# Mutating a minibinder against an addiction module antidote protein

The target was an addiction module antidote protein from Gammaproteobacteria.

Target sequence: MTDKLIPFDIVDYLDSEEAIAEYLSQVQAEGDPDELQRALIYVAKAREILRAKSERSSLDIKPAE

Starting binder: SFRMMILMTALLIRRIARRLGPTPEAIAAALRRRGIDVRLDVDDDGDPLVIADLRDPRRNSARHVVVRLMGSAELPPERQAILYVSEREAANQ

Backbone model:
């Protein structure tokens, strides 16, 4: 690959409740309890980031989507 | 959104790799069946790469979800397929 590769960070892509819902739906469809456990940890981290962003939204939100 | 598309594609790739093992041809075939443009390559270390080409239909941008396959059946499936995202997004204004 000619471009810089950045490791896929699932938490970075869980940037909305819609994204989180789709992720959990996919993981639940797989039925792997170990995967689900890891997914819940990622979701908890993502939701904390979303909460922090919401608290700072009056400070830093540009013409966001 | 385009980020949602990247997320869904990465999750699909992980699921396919878990079911089929670290076989780049099988992963590529499964992705192509779903309409995703896929190329096969090899990284500098000799590990197979499966490159999913994604384009944002609302923007003139492209990203690649790259799967590096470790090629060892002794590893757990989630450690046999490592995902990366290429930073080749064309700038929006």
């Amino acid at each position: 690959m000619t471009d810089k590769l950045i490791p896929f960070d699932i938490v970075d892509y869980l940037d909305s409740e819609e994204a989180i819902a789709e992720y959990l739906s996919q993981v639940q469809a797989e039925g792997d309890p170990d995967e689900l456990q890891r997914a819940l940890i990622y979701v908890a981290k993502a939701r904390e980031i979303l909460r922090a962003k919401s608290e700072r939204s009056s400070l830093d939100i540009k013409p966001a989507e | 959104s385009f980020r949602m598309m990247i997320l869904m594609t990465a999750l699909l790739i992980r699921r396919i790799a878990r079911r089929l093992g670290p076989t780049p041809e099988a992963i590529a075939a499964a992705l192509r069946r779903r309409g995703i443009d896929v190329r096969l390559d090899v990284d500098d270390d000799g590990d197979p790469l499966v490159i999913a080409d994604l384009r944002d239909p609302r923007r003139n941008s492209a990203r690649h979800v790259v799967v590096r396959l470790m090629g060892s059946a002794e590893l757990p499936p989630e450690r046999q397929a490592i995902l990366y995202v290429s930073e080749r997004e064309a700038a929006n204004q």

All structures and binding effects described here were computed, not measured.

## Strand 4 and the start of helix 1

The first mutant combined S72A, in a binder loop with no steady target contact, with Y84F on strand 4, where the tyrosine lay against target Leu5, Ile6 and Pro7. With these mutations, predicted affinity held steady, and the starting design remained the running best. Phenylalanine kept the same partners, so the hydroxyl was probably dispensable.

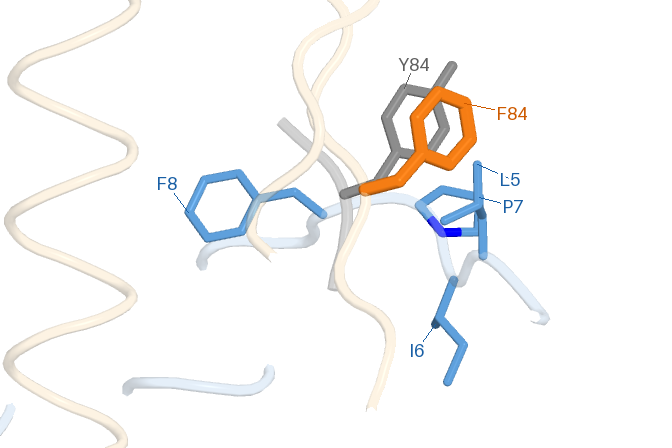
Y84F beside target Leu5, Ile6, Pro7 and Phe8, with the old side chain gray, the new one orange and target residues blue. The close-ups each come from a single predicted structure, whose polar contacts are dashed; the text goes by what most predictions agree on, which may be fewer bonds.

R3K came with E78D. Binder Arg3, on helix 1, formed salt bridges with target Asp12 and Asp15, hydrogen-bonded to the Asp12 backbone and leaned on Tyr13; binder Glu78 grazed target Arg38. The models suggested binding about as potent as that of the running best, which stayed in place. Lysine kept everything but the Asp12 salt bridge, so another cation apparently sufficed, while binder Asp78 fell out of contact.

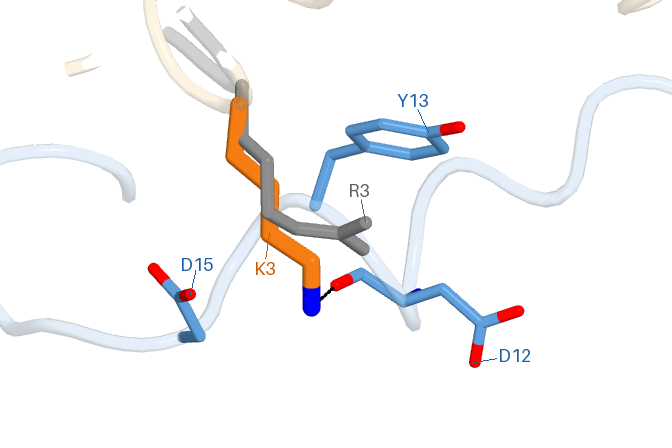
R3K beside target Asp12, Tyr13 and Asp15.

Next came M4Y, I6D, H64D and V85Y. Binder Met4 touched target Ala19 and Glu22, binder Ile6 touched target Tyr13, and binder His64 had no steady partner. Binder Val85 paired its backbone with target Ile6 and rested against Phe8. The predicted outcome was a greatly destabilized complex. The binder could not be placed reliably, though a charge and a bulky ring beside the target's aromatic residues were plausible causes.

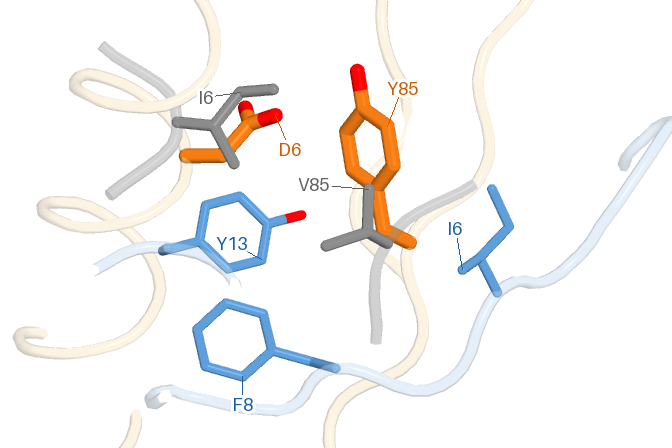
V85Y and I6D with target Ile6, Phe8 and Tyr13.

R3D reversed the charge facing target Asp12 and Asp15, while A10L enlarged an alanine touching target Phe8. The pair was predicted to weaken binding. No dependable arrangement emerged, but repulsion between aspartates would fit the earlier tolerance of lysine; the leucine may also have contributed.

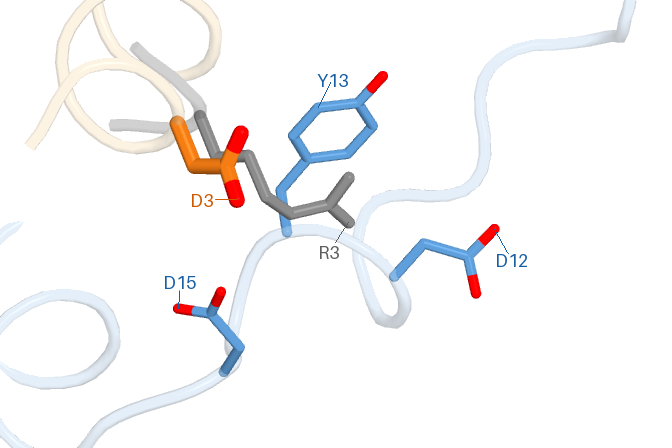
R3D with target Asp12, Tyr13 and Asp15.

## The target's N-terminal segment and acidic patch

R39S, A73G, E74G and S86A altered the periphery. Binder Arg39 brushed target Met1, binder Ser86 skimmed target Asp3, Lys4 and Leu5, and the two loop residues had no steady partners. The model returned essentially unaltered binding, and the set was dropped. Only the alanine retained light contact, suggesting that these side chains had contributed little.

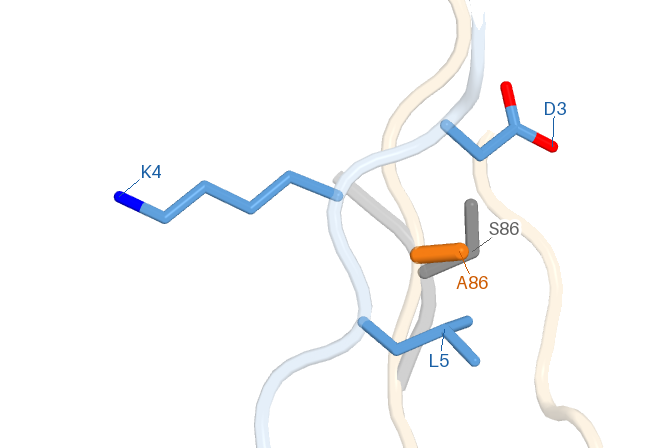
S86A beside target Asp3, Lys4 and Leu5.

A81Y and E89P replaced binder residues in strand 4 and the following loop, neither in steady contact. This mutant was predicted to outperform the running best and took its place. Binder Tyr81 found no partner, Pro89 grazed target Asp3, and binder Arg18 settled against target Glu35, although binder Arg14 and Arg88 lost interactions with target Phe8 and Asp3. Proline may have stiffened the loop, but the contacts did not clearly explain the gain.

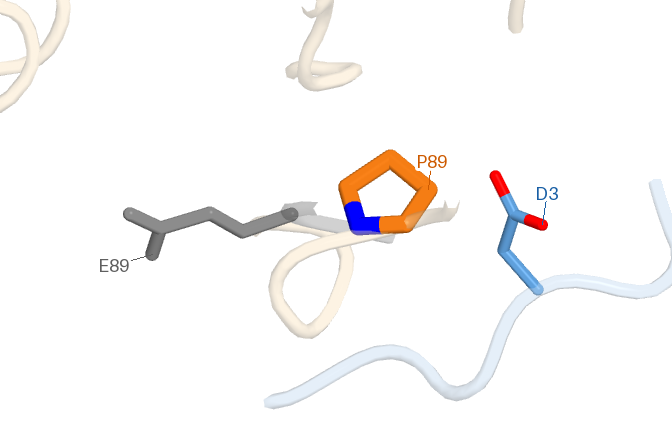
E89P beside target Asp3.

A10I, R15L, R18Y and R19Y all fell on helix 1. Binder Ala10 touched target Phe8, while the arginines formed salt bridges with the target's acidic patch of Glu30, Asp32 and Glu35; Arg15 also hydrogen-bonded to target Gln26. So modified, the binder lost predicted affinity. Isoleucine still met Phe8 and leucine met Glu30, but the tyrosines made little or no contact. Losing the salt bridges was the likely cost.

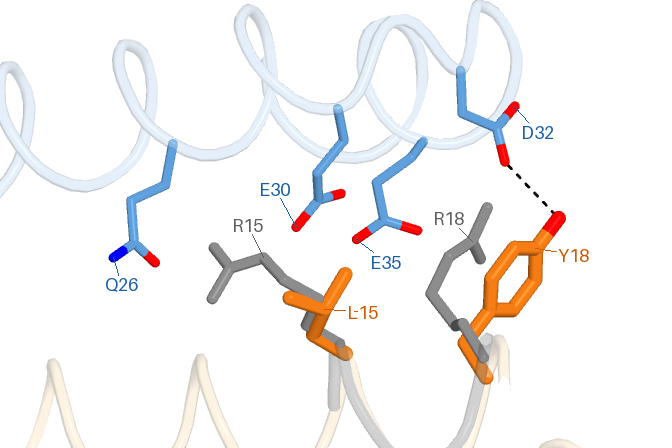
R18Y and R15L with target Gln26, Glu30, Asp32 and Glu35.

G35N, D37A, R59G and H64L changed a binder loop and strand 3, where only His64 reached the target, brushing its Asp3. The models suggested a more potent binder, and all four were carried forward. None of the new residues made steady contact, but binder Val65 and Ser86 closed on target Leu5, and binder Glu87 hydrogen-bonded to target Tyr13. The benefit was probably indirect, through better seating of the strands.

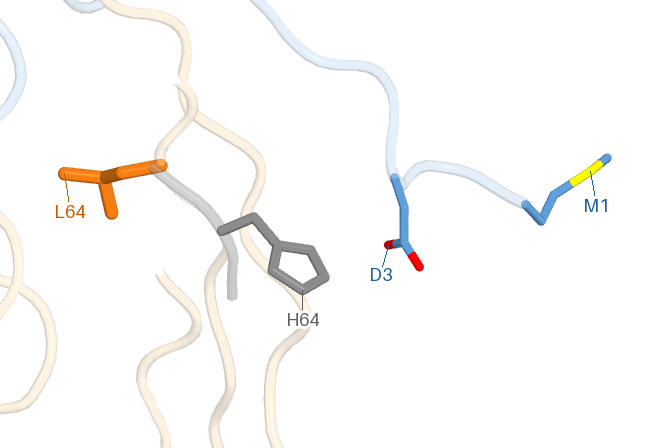
H64L with target Met1 and Asp3.

## The face of helix 1

A10G removed a methyl group lying against target Phe8, alongside N35R, A37S and D43N at noncontacting positions. The computed result was a more stable complex, making this the running best. Glycine only grazed Phe8, but binder Arg14 hydrogen-bonded to that residue's backbone, and binder Leu7 and Leu11 gained target Tyr23 and Ile10, respectively. Some contacts with target acids lapsed, including the Asp12 salt bridge. The helix may have settled more favorably, though no single mutation could be credited.

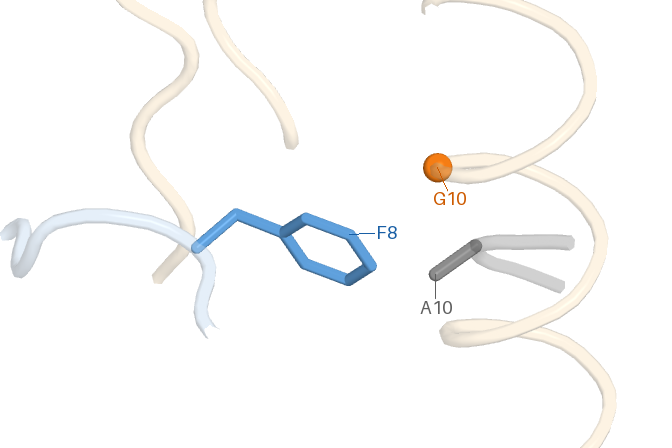
A10G beside target Phe8.

M8R replaced a methionine resting on target Gln26, and R34E changed a noncontacting residue in helix 2. Together they were predicted to weaken binding. Binder Arg8 gained a salt bridge to target Glu22, but binder Leu7 lost target Ile10 and Tyr23. The new ion pair perhaps failed to repay the lost hydrophobic packing.

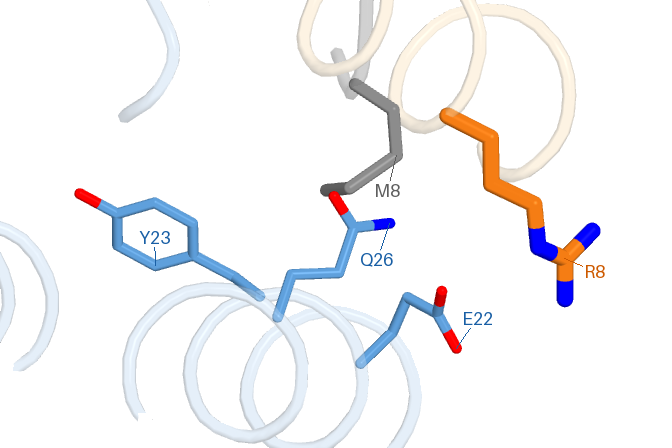
M8R with target Glu22, Tyr23 and Gln26.

M4W, G10F, R14V and L83I followed. Binder Met4 lay against target Ala19 and Glu22, while the other three bordered target Phe8, with Arg14 and Leu83 hydrogen-bonding to its backbone. Modelled binding came out about the same, and the running best stood. Tryptophan reached target Glu22, Tyr23 and Gln26, phenylalanine covered target Phe8 and Ile10, and isoleucine preserved the strand pairing. The added packing may have offset the loss of contact at binder Val14.

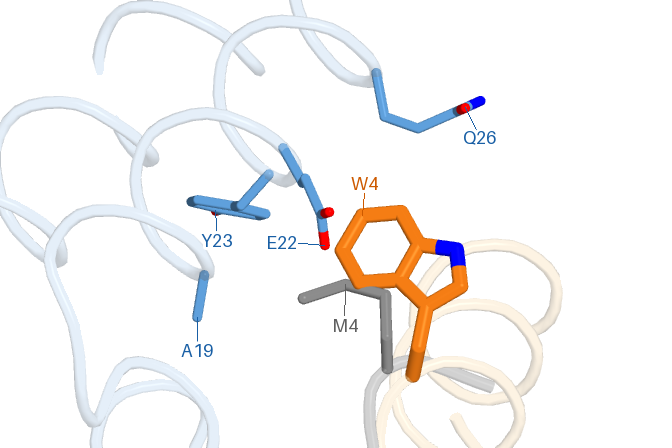
M4W with target Ala19, Glu22, Tyr23 and Gln26.

## Helix 1 and strand 4 around target Phe8

Another mutant carried I6V, R14H, R15E and V85P. Binder Ile6 and Arg14 touched target Tyr13 and Phe8, respectively; binder Arg15 bridged target Glu30 and Glu35, and binder Val85 paired with target Ile6. It performed far worse than the running best in the predictions. Proline, lacking an amide hydrogen, lost the backbone bond, and glutamate traded the acidic patch for target Arg38. Either could have hurt, whereas valine and histidine kept their aromatic neighbors.

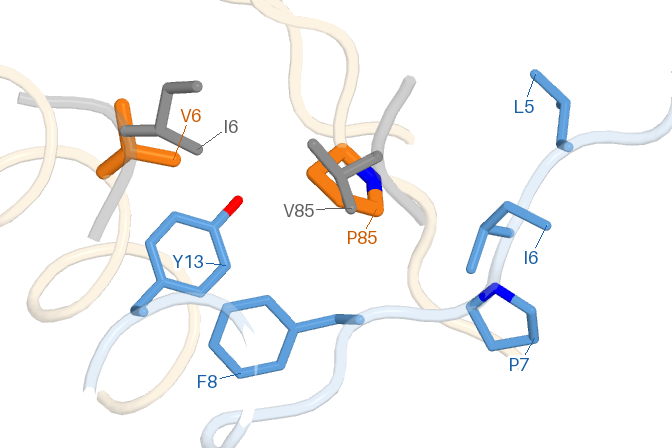
V85P and I6V with target Leu5 through Phe8 and Tyr13.

G10K, R15K, S86R and E87D were tried together. The glycine grazed target Phe8, the arginine bridged target Glu30 and Glu35, the serine touched target Asp3 and Leu5, and the glutamate bonded to target Tyr13. With these changes, predicted affinity fell. Binder Lys10, Arg86 and Asp87 retained their partners, but Lys15 merely brushed target Glu30. Charge alone seemed insufficient there, perhaps because lysine lacks arginine's reach and broad hydrogen-bonding group.

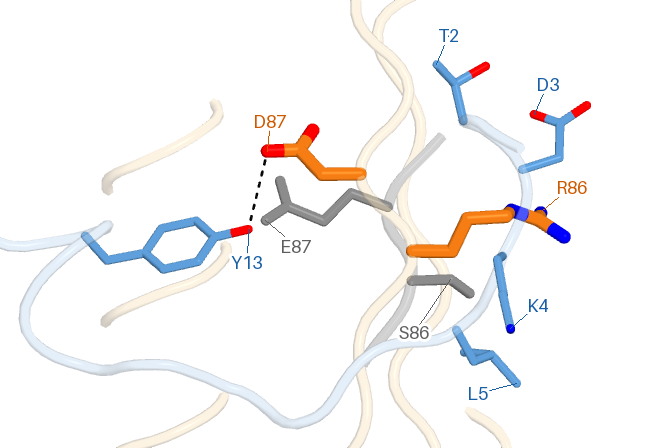
S86R and E87D with target Thr2 through Leu5 and Tyr13.

M8N and G10I changed helix residues facing target Gln26 and Phe8, while Y84W and V85W enlarged strand residues running along target Leu5 through Phe8. The models suggested a far less potent binder. Asparagine scarcely reached Gln26, although isoleucine met Phe8 and the tryptophans kept the strand's contacts, adding target Tyr13. Binder Leu11 lost target Ile10 and binder Arg14 lost its hydrogen bond, so the extra bulk may have displaced the helix.

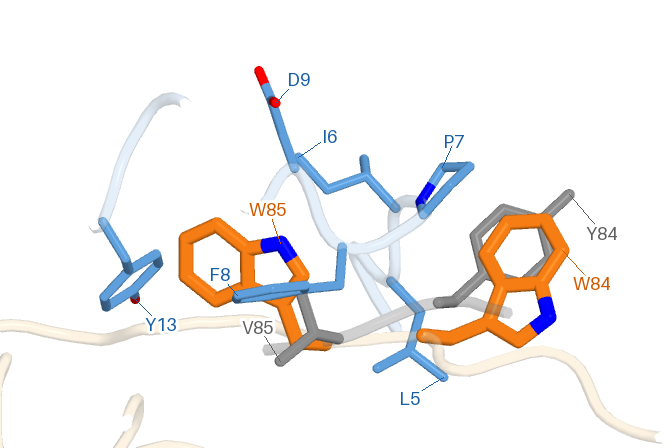
V85W and Y84W with target Leu5 through Asp9 and Tyr13.

I6K, L11A, R15T and R88K came next. Binder Ile6 touched target Tyr13, binder Leu11 nestled against target Ile10 and Tyr23, and the arginines paired with the acidic patch and target Asp3. The predicted outcome was a much less stable complex. Alanine lost Ile10, threonine offered Glu35 a hydrogen bond in place of the salt bridges, and binder Lys88 hardly reached Asp3. Although binder Lys6 still met target Tyr13, packing and charge pairing probably both suffered.

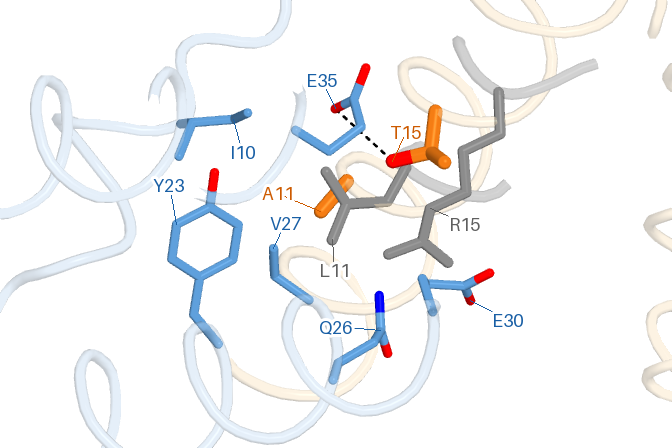
R15T and L11A with target Ile10, Tyr23, Glu30 and Glu35.

## The outer surface and the paired strand

T23E, A29E, D47N and P89E changed binder positions that by then had no steady target contact. They were predicted to leave binding about unchanged and were not kept. The replacements found no partners either, and the result suggested that binder Pro89 was not essential.

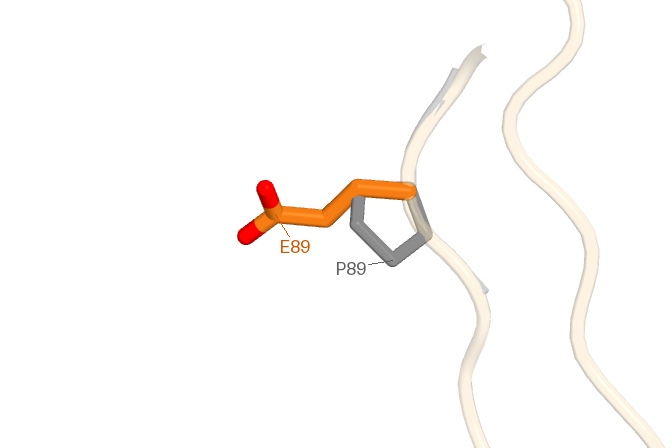
P89E, with no target residue near enough to draw.

R3A, R63E, L83I and V85E were combined. Binder Arg3 engaged target Asp12, Tyr13 and Asp15, binder Arg63 brushed target Leu5, and the strand 4 residues paired with target Phe8 and Ile6. The model returned impaired binding. The pairing survived, but alanine kept only Tyr13, and binder Glu85, despite hydrogen-bonding to that tyrosine, sat near target Asp12. Lost attraction and added repulsion were the likely causes.

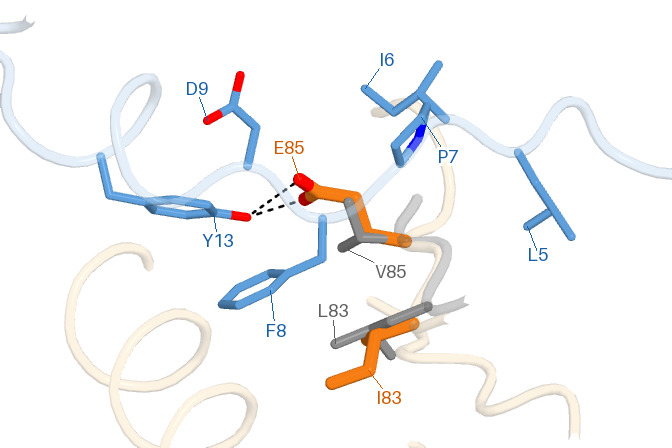
V85E and L83I with target Leu5 through Asp9 and Tyr13.

R63Y and L83F replaced the arginine brushing target Leu5 and the leucine paired with target Phe8. This mutant was predicted to perform far worse than the running best. Phenylalanine kept the pairing and tyrosine found no partner, while binder Val65 lost target Leu5 and binder Tyr84 lost target Pro7. Since isoleucine at 83 had appeared in a neutral mutant, the larger ring may have shifted the strands, though its effect was not isolated.

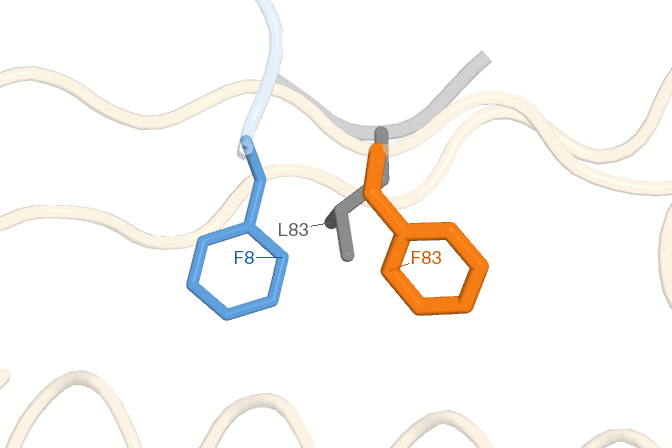
L83F beside target Phe8.

## The whole interface

The overall best design carried A10G, G35R, D37S, D43N, R59G, H64L, A81Y and E89P relative to the start, and was predicted to bind far better.

Final binder: SFRMMILMTGLLIRRIARRLGPTPEAIAAALRRRRISVRLDVNDDGDPLVIADLRDPRGNSARLVVVRLMGSAELPPERQYILYVSERPAANQ

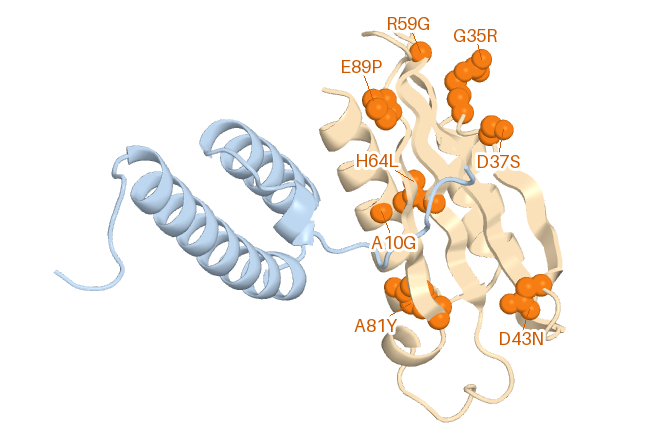
The final complex, with the target pale blue, the binder pale orange and side chains that differ from the start as orange spheres.

The predictions favored a binder strand whose backbone paired with target Phe8 and Ile6, with leucine or perhaps isoleucine at 83, tyrosine or phenylalanine at 84, and valine at 85. On helix 1 they favored hydrophobic side chains at 4, 6, 7, 8 and 11, facing target Ile10, Tyr13, Tyr23 and their neighbors. Flanking these, they preferred a cation at binder position 3 for target Asp15 and arginine at 15 for target Glu30 and Glu35. Glycine at binder position 10 served alongside Arg14, though phenylalanine was tolerated in a mutant with Val14.

The predicted gains came from grouped mutations, mostly outside this core. The changes to avoid, all inferred from combined mutations, were removing the positive charge at binder position 3, replacing Arg15, shrinking or charging the helix's hydrophobic face, placing a ring at 83, and putting proline, an acid or an aromatic residue at 85.